# Substitutions in a minibinder against a cupin protein

The target was a cupin type-2 domain-containing protein from Pseudomonadota.

Target sequence: MAGLNEHGHGTWDGIEREVLTPRIERQVVNGDALMMAKLFMKKGAFVATHSHPNEQFTVILSGRLLFRYGERLEHEAEVGPGGILHLPANLPHNALCLEDAVDLDIFTPPRSDWLEPGGNRYFEREPAEPARG

Starting binder sequence: GLEEALARLPEEDRDQALNLIDQYEVVLAEAPRSDPNVLSENQRNLIADIRFFAEVARGDEDFAAALREVIRSMIPTAQPALRRALEEILAAM

Here is the predicted structure of the unmutated complex.
């Protein structure tokens, strides 16, 4: 797993950039209790409504995302660079990328579901995969 | 039909519509359990996303048309509670 040493320092350039869909790429750094992830999203990328037991902070580094969140998705926030979103554990949320964006997500505990089959299903997918068809 | 409506969309909008279809595939793969009048978490999330995109579709006739076709494609196989929600959304569009 790419990431920082057991302790010490590094740069994001040293972290593997995983392509999830044509519109979304991700870098992940895991500690024991925390995960940081940088997501690189193209305009139109959509992260489907979901919840997870991980508490989350999101910082927008560039671009602009539209978040809906809350038990009934009753809150809405358009968040640009420097903006911060806090999502308590188990709070439903989604995201729509309004302008090509990079965000930094911080989770506790680490998102173990991202390591399971189907764990990336919330992200946008290419229509007809060549291998499928 | 659905294929034609999707083909009229810019790629980003088409990918959003296809995301909903992918979410429905997850719903179809769920084991049929308990009361079909109670929505599963995946069904609730799908309905919420469809409602969200119905709002996004206001003022965008091509996207609205594609979203209607997406919803119509789900209705024949949807279990009762989900079908009712989909029909309500379609009627309001």
């Amino acid at each position: 797993m790419a990431g920082l040493n057991e302790h010490g320092h590094g740069t994001w350039d040293g972290i593997e950039r995983e392509v999830l869909t044509p519109r979304i790429e991700r870098q992940v750094v895991n500690g024991d209790a925390l995960m940081m992830a940088k997501l690189f999203m193209k305009k139109g990328a959509f992260v489907a409504t979901h919840s997870h037991p991980n508490e989350q902070f999101t910082v927008i580094l560039s671009g602009r995302l539209l978040f809906r969140y809350g038990e009934r998705l009753e809150h809405e926030a358009e968040v640009g660079p420097g903006g911060i979103l806090h999502l308590p554990a188990n709070l439903p949320h989604n995201a729509l990328c309004l302008e090509d964006a990079v965000d930094l997500d911080i989770f506790t505990p680490p998102r173990s579901d991202w390591l399971e089959p189907g764990g990336n299903r919330y992200f946008e997918r290419e229509p007809a995969e060549p291998a499928r068809g | 039909g659905l294929e034609e409506a999707l083909a009229r969309l810019p790629e980003e909008d088409r990918d959003q519509a296809l995301n909903l279809i992918d979410q429905y595939e997850v719903v179809l793969a769920e084991a049929p359990r308990s009361d079909p009048n109670v929505l599963s978490e995946n069904q609730r999330n799908l309905i919420a996303d469809i409602r969200f995109f119905a709002e996004v579709a206001r003022g965008d006739e091509d996207f609205a048309a594609a979203l209607r076709e997406v919803i119509r494609s789900m209705i024949p196989t949807a279990q009762p509670a989900l079908r009712r929600a989909l029909e309500e959304i379609l009627a309001a569009m």

All structures and effects described here came from computational predictions assessed at the binding interface, not from measurements.

1. The first variant combined p.Leu18Val and p.Phe53Gly in the binder. Leu18, in helix 2, had no steady target contact, while Phe53, in helix 3, rested against the target's Phe46. The modelled interaction got much weaker, and the binder could not be placed confidently. Losing the aromatic contact was a plausible cause, as was glycine's tendency to loosen helices.

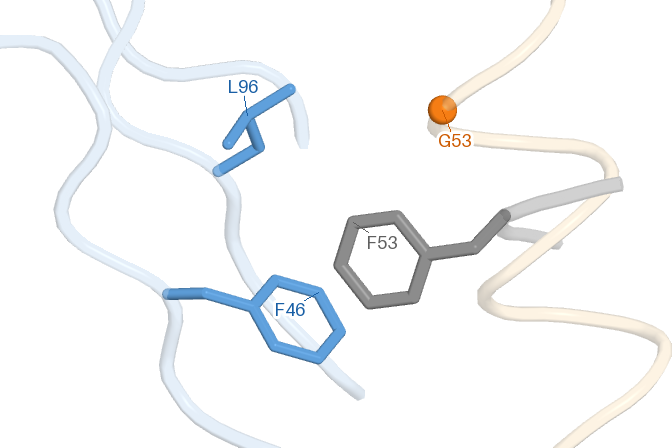
The p.Phe53Gly substitution near target Phe46 and Leu96, with the old side chain gray, the new one orange and target residues blue. Only one of the repeated predictions is pictured each time, with dashes for its possible hydrogen bonds; the discussion ignores those that don't recur across predictions.

2. Larger aromatics went into the same positions with p.Leu18Tyr and p.Phe53Trp, the latter again replacing the ring against target Phe46. This variant scored far below the parent sequence and had no reliable docking position. Tryptophan may have fitted poorly, though the tyrosine could also have been responsible.

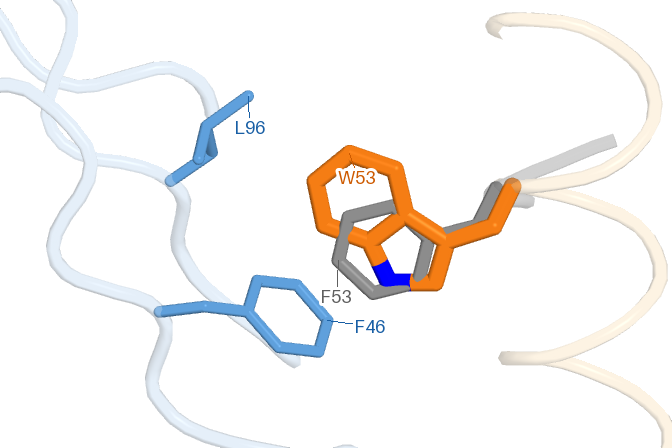
The p.Phe53Trp substitution beside target Phe46 and Leu96.

3. Next, p.Glu11Asp shortened a binder side chain that grazed target Arg23, while p.Leu18Val changed the noncontacting leucine. The pair was predicted to strengthen binding and became the parent sequence. Asp11 still only brushed Arg23 and Val18 made no steady contact, so the contacts did not explain the gain.

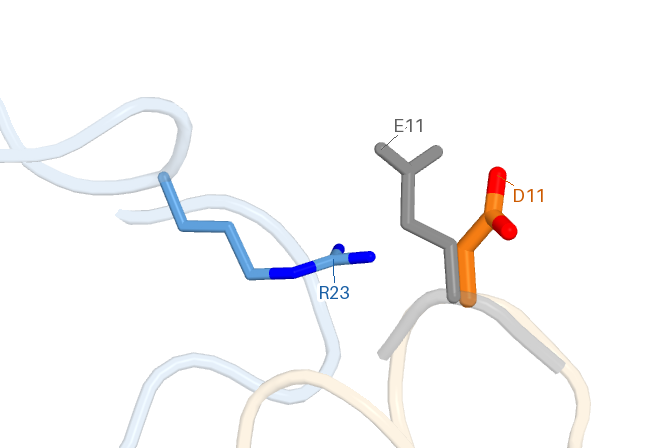
The p.Glu11Asp substitution near target Arg23.

4. Binder Asp15 formed a salt bridge with target Arg23, and Gln23 lay against target Ala48. With p.Asp15Leu and p.Gln23Leu, the modelled interaction weakened sharply. No dependable complex emerged. Leucine cannot pair with arginine's charge, making the lost bridge a suspect, although neither substitution was tested alone.

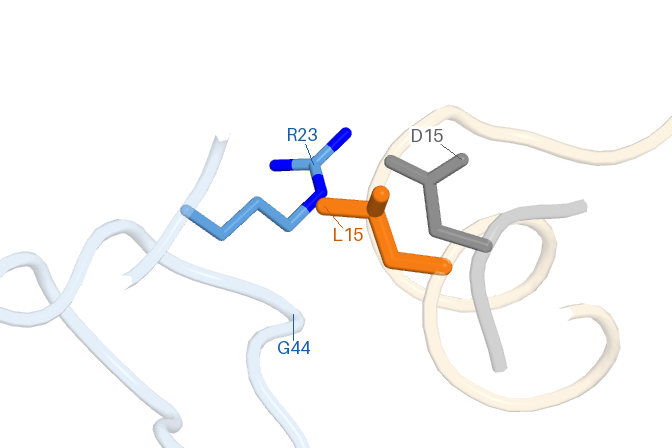
The p.Asp15Leu substitution near target Arg23 and Gly44, with the variant overlaid on the earlier pose.

5. On its own, p.Val18Glu put a charge where the binder's valine had no lasting contact. The variant scored about level with the parent sequence, which was kept. Glu18 did not engage the target either, suggesting that this position had little direct role in recognition.

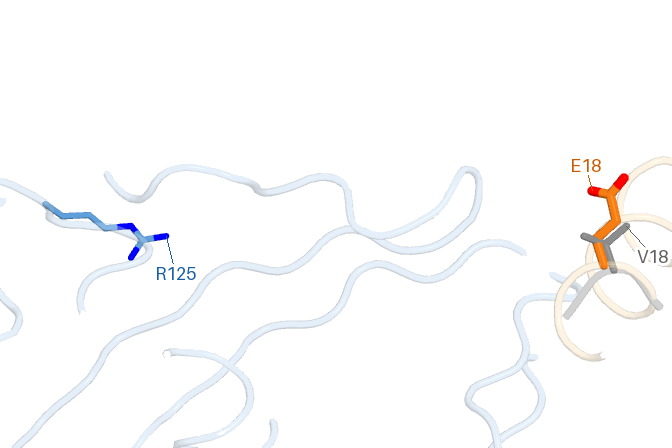
The p.Val18Glu substitution, shown with target Arg125.

6. The substitutions p.Glu12Asn and p.Glu25Tyr removed two acids from helix 2. Glu12 had leaned on target Lys43, whereas Glu25 had no steady partner. Predicted binding was much weaker, and the binder's placement became uncertain. Shorter, neutral asparagine might have suited the positive lysine less well, but the tyrosine's effect could not be separated.

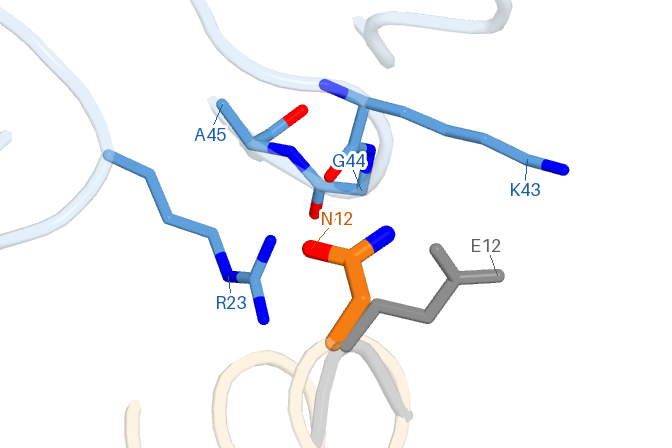
The p.Glu12Asn substitution near target Arg23, Lys43, Gly44 and Ala45, superimposed on the earlier pose.

7. Here p.Asp11Glu restored the original residue at the light contact with target Arg23, and p.Glu41Pro replaced a helix 3 residue that hydrogen-bonded to target Ser51. The variant fell far below the parent sequence, with no trustworthy pose. Proline cannot make that side-chain bond and may have distorted the helix, while the reversion may have undone part of the earlier gain.

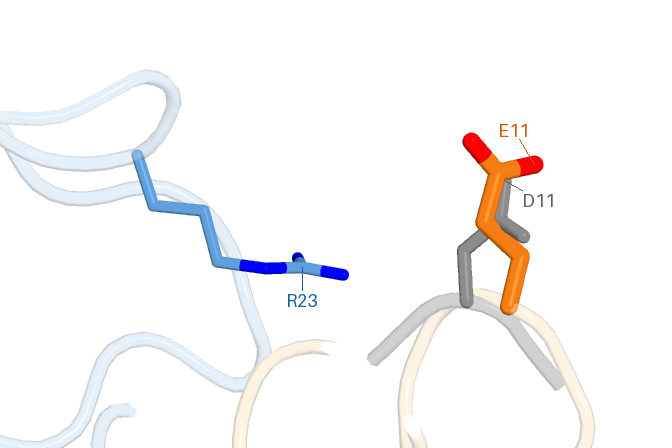
The p.Asp11Glu substitution beside target Arg23.

8. A single substitution, p.Glu12Tyr, changed the binder residue lying against target Lys43. It was predicted to weaken binding greatly, leaving the docking unresolved. Together with variant 6, this suggested that the site preferred a flexible, negatively charged side chain to a neutral one, large or small.

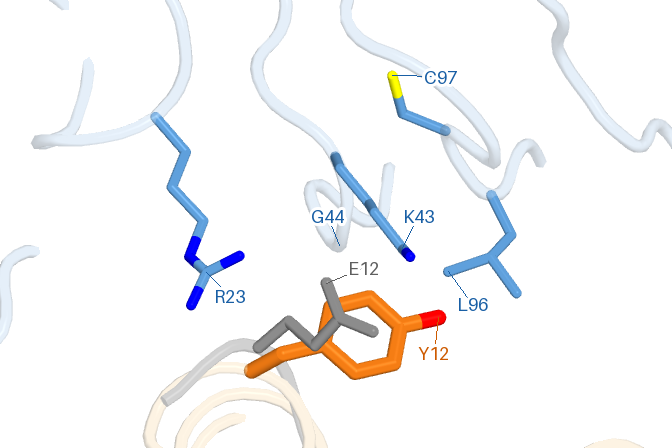
The p.Glu12Tyr substitution with target Arg23, Lys43, Gly44, Leu96 and Cys97.

9. This variant paired p.Val18Glu with p.Glu25Trp, at binder positions without steady target contacts. The modelled interaction became far weaker, and no convincing arrangement was found. Because p.Val18Glu alone had made little difference, the tryptophan was the likely cause. The contacts offered no explanation, though variant 6 had also put an aromatic there.

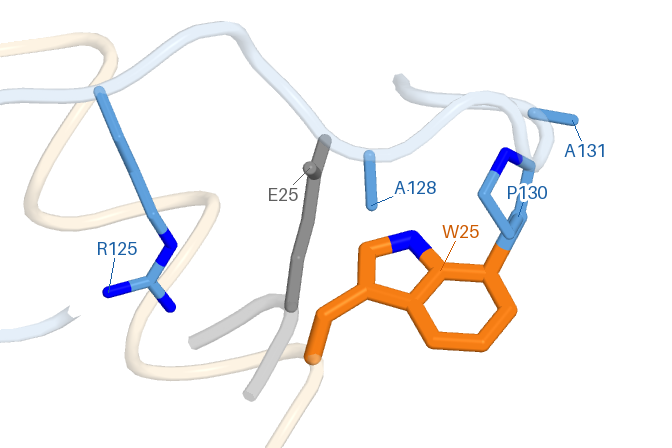
The p.Glu25Trp substitution with target Arg125, Ala128, Pro130 and Ala131.

10. The binder's salt bridge to target Arg23 and its ring against target Phe46 were changed together by p.Asp15Gly and p.Phe53His. The result scored far below the parent sequence and could not be docked with confidence. Glycine removed the charge and histidine offered a more polar ring, so either contact could have suffered.

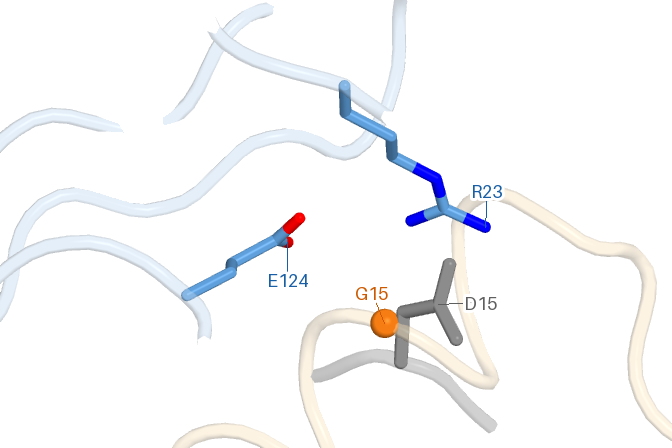
The p.Asp15Gly substitution with target Arg23 and Glu124.

11. The reversion p.Asp11Glu, at the glancing contact with target Arg23, came with p.Glu41Ala, at the hydrogen bond to target Ser51. Predicted binding dropped steeply, and the pose was again uncertain. Alanine suits helices, so proline's backbone effect alone seemed unlikely to explain variant 7. The lost hydrogen bond and the reversion both remained candidates.

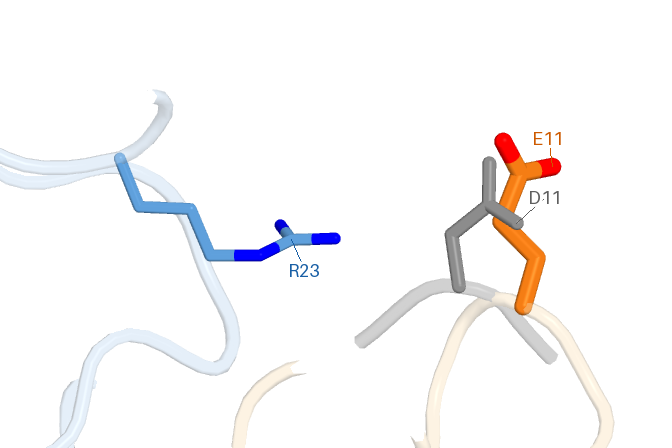
The p.Asp11Glu substitution near target Arg23, with the variant placed on the earlier pose.

12. In helix 3, p.Val56Arg replaced a short side chain that had no steady contact with the target. The modelled interaction got stronger, and this became the parent sequence. Arg56 now lay against target Leu96. Its long hydrocarbon stem probably reached a nonpolar surface that valine could not, while its charged tip could remain in water.

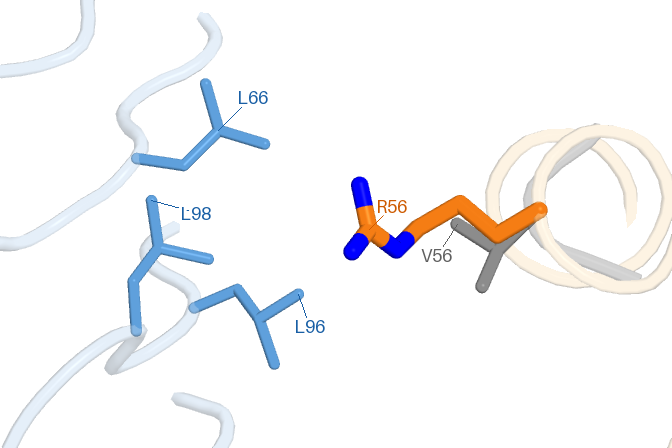
The p.Val56Arg substitution beside target Leu66, Leu96 and Leu98.

13. Binder Asn19 hydrogen-bonded to the backbone of target Phe46, and Phe53 rested against that same residue. Introducing p.Asn19Gln and p.Phe53Ser was predicted to weaken binding severely. No reliable complex resulted. The longer amide may have missed the backbone, or the small, polar serine may have left Phe46 poorly covered.

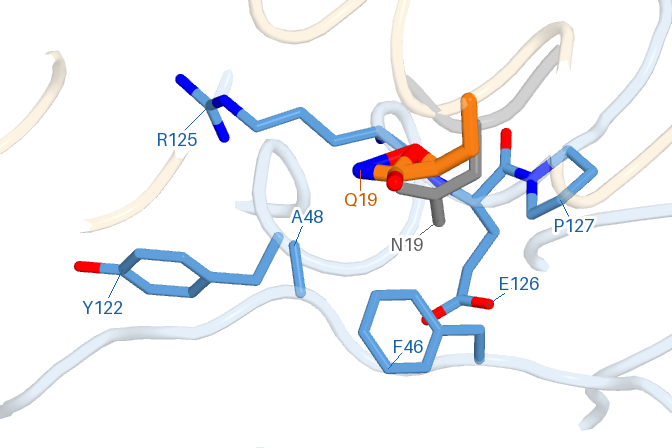
The p.Asn19Gln substitution with target Phe46, Ala48, Tyr122, Arg125, Glu126 and Pro127.

14. With p.Gln16Met and p.Phe52Asn, the binder exchanged a glutamine bonded to the backbone of target Gly44 and a ring nestled against target Phe46, Leu66, Arg68 and Leu96. The variant scored far lower, and its position on the target was unclear. Methionine is a poor hydrogen-bond partner and asparagine a poor match for a largely hydrophobic patch, so both may have contributed.

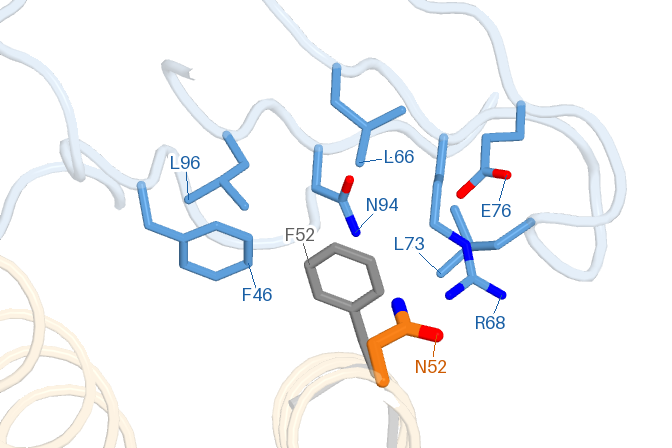
The p.Phe52Asn substitution, overlaid on the earlier pose, with target Phe46, Leu66, Arg68, Leu73, Glu76, Asn94 and Leu96.

15. Both p.Asp49Gln and p.Phe53Leu altered binder residues touching target Phe46. Asp49 also hydrogen-bonded to the backbone and side chain of target Thr49. The modelled interaction was much weaker, with no confident placement. Those bonds may have depended on aspartate's length and charge, and leucine may not have replaced a flat ring adequately.

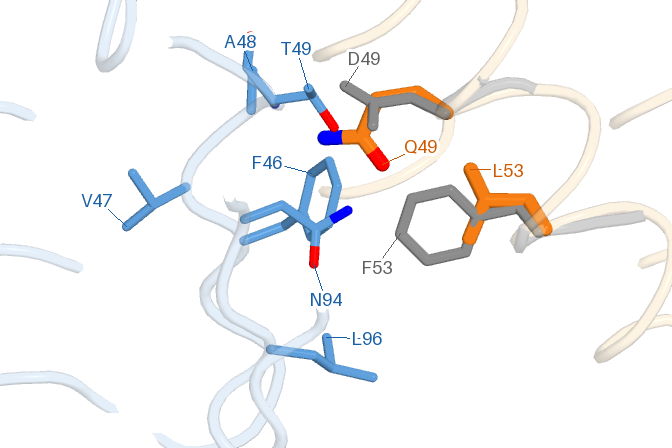
The p.Asp49Gln and p.Phe53Leu substitutions, laid over the earlier pose, with target Phe46, Val47, Ala48, Thr49, Asn94 and Leu96.

16. In helix 2, p.Asp13Arg reversed the charge of a residue with no steady contact, and p.Asp22Glu lengthened one that formed a salt bridge with target Arg125. This variant scored above the parent sequence and replaced it. Neither new residue held a steady contact, so the bridge was gone, but binder Phe53 now also touched target Leu96. Arginine and glutamate favor helices more than aspartate does, which may have helped, though neither could be credited alone.

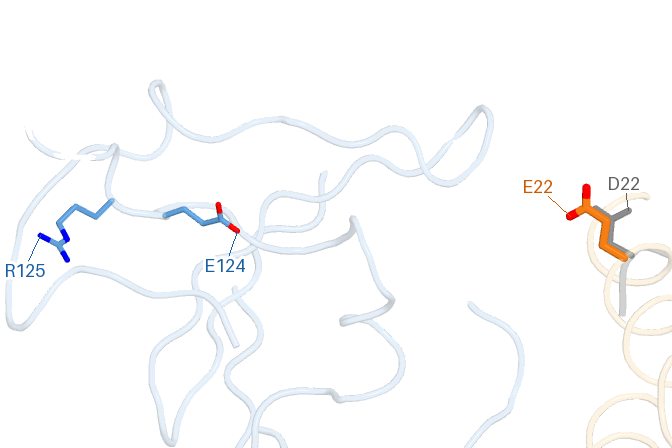
The p.Asp22Glu substitution near target Glu124 and Arg125.

Variant 16 was the best design overall. Carrying p.Glu11Asp, p.Asp13Arg, p.Leu18Val, p.Asp22Glu and p.Val56Arg, it scored far above the starting binder and had a confidently predicted interface.

Final binder sequence: GLEEALARLPDERRDQAVNLIEQYEVVLAEAPRSDPNVLSENQRNLIADIRFFAERARGDEDFAAALREVIRSMIPTAQPALRRALEEILAAM

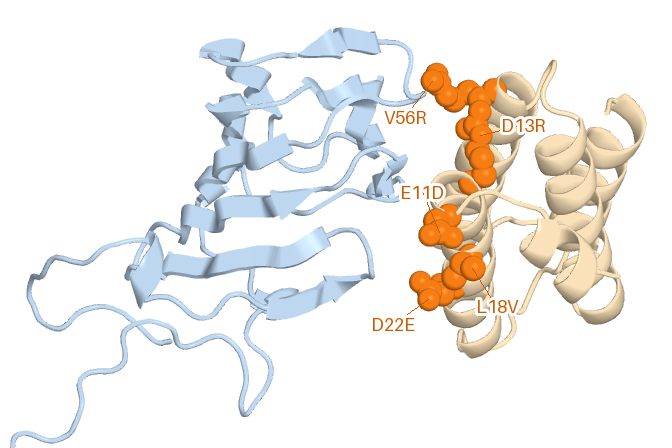
The final complex, with the target pale blue, the binder pale orange and the side chains that differ from the start as orange spheres.

For this target, the predictions favored hydrophobic cover over the strand residues Phe46, Leu66 and Leu96, supplied by the binder's Phe52 and Phe53 and extended by the long side chain of Arg56. Around that patch, they favored polar binder residues: Asn45 and Asp49 bonding to target Thr49, Glu41 to target Ser51, and Gln16 and Asn19 to the target backbone at Gly44 and Phe46. Acids suited the target's positive loop residues, with binder Asp11 and Asp15 at Arg23 and Glu12 at Lys43.

The predictions argued against tyrosine at binder position 12 and bulky aromatics at position 25. Every variant that replaced Phe53, Asp15 or Glu41 also scored far lower, although each carried a second substitution. Binder position 18 tolerated both valine and glutamate, and the salt bridge to target Arg125 appeared dispensable.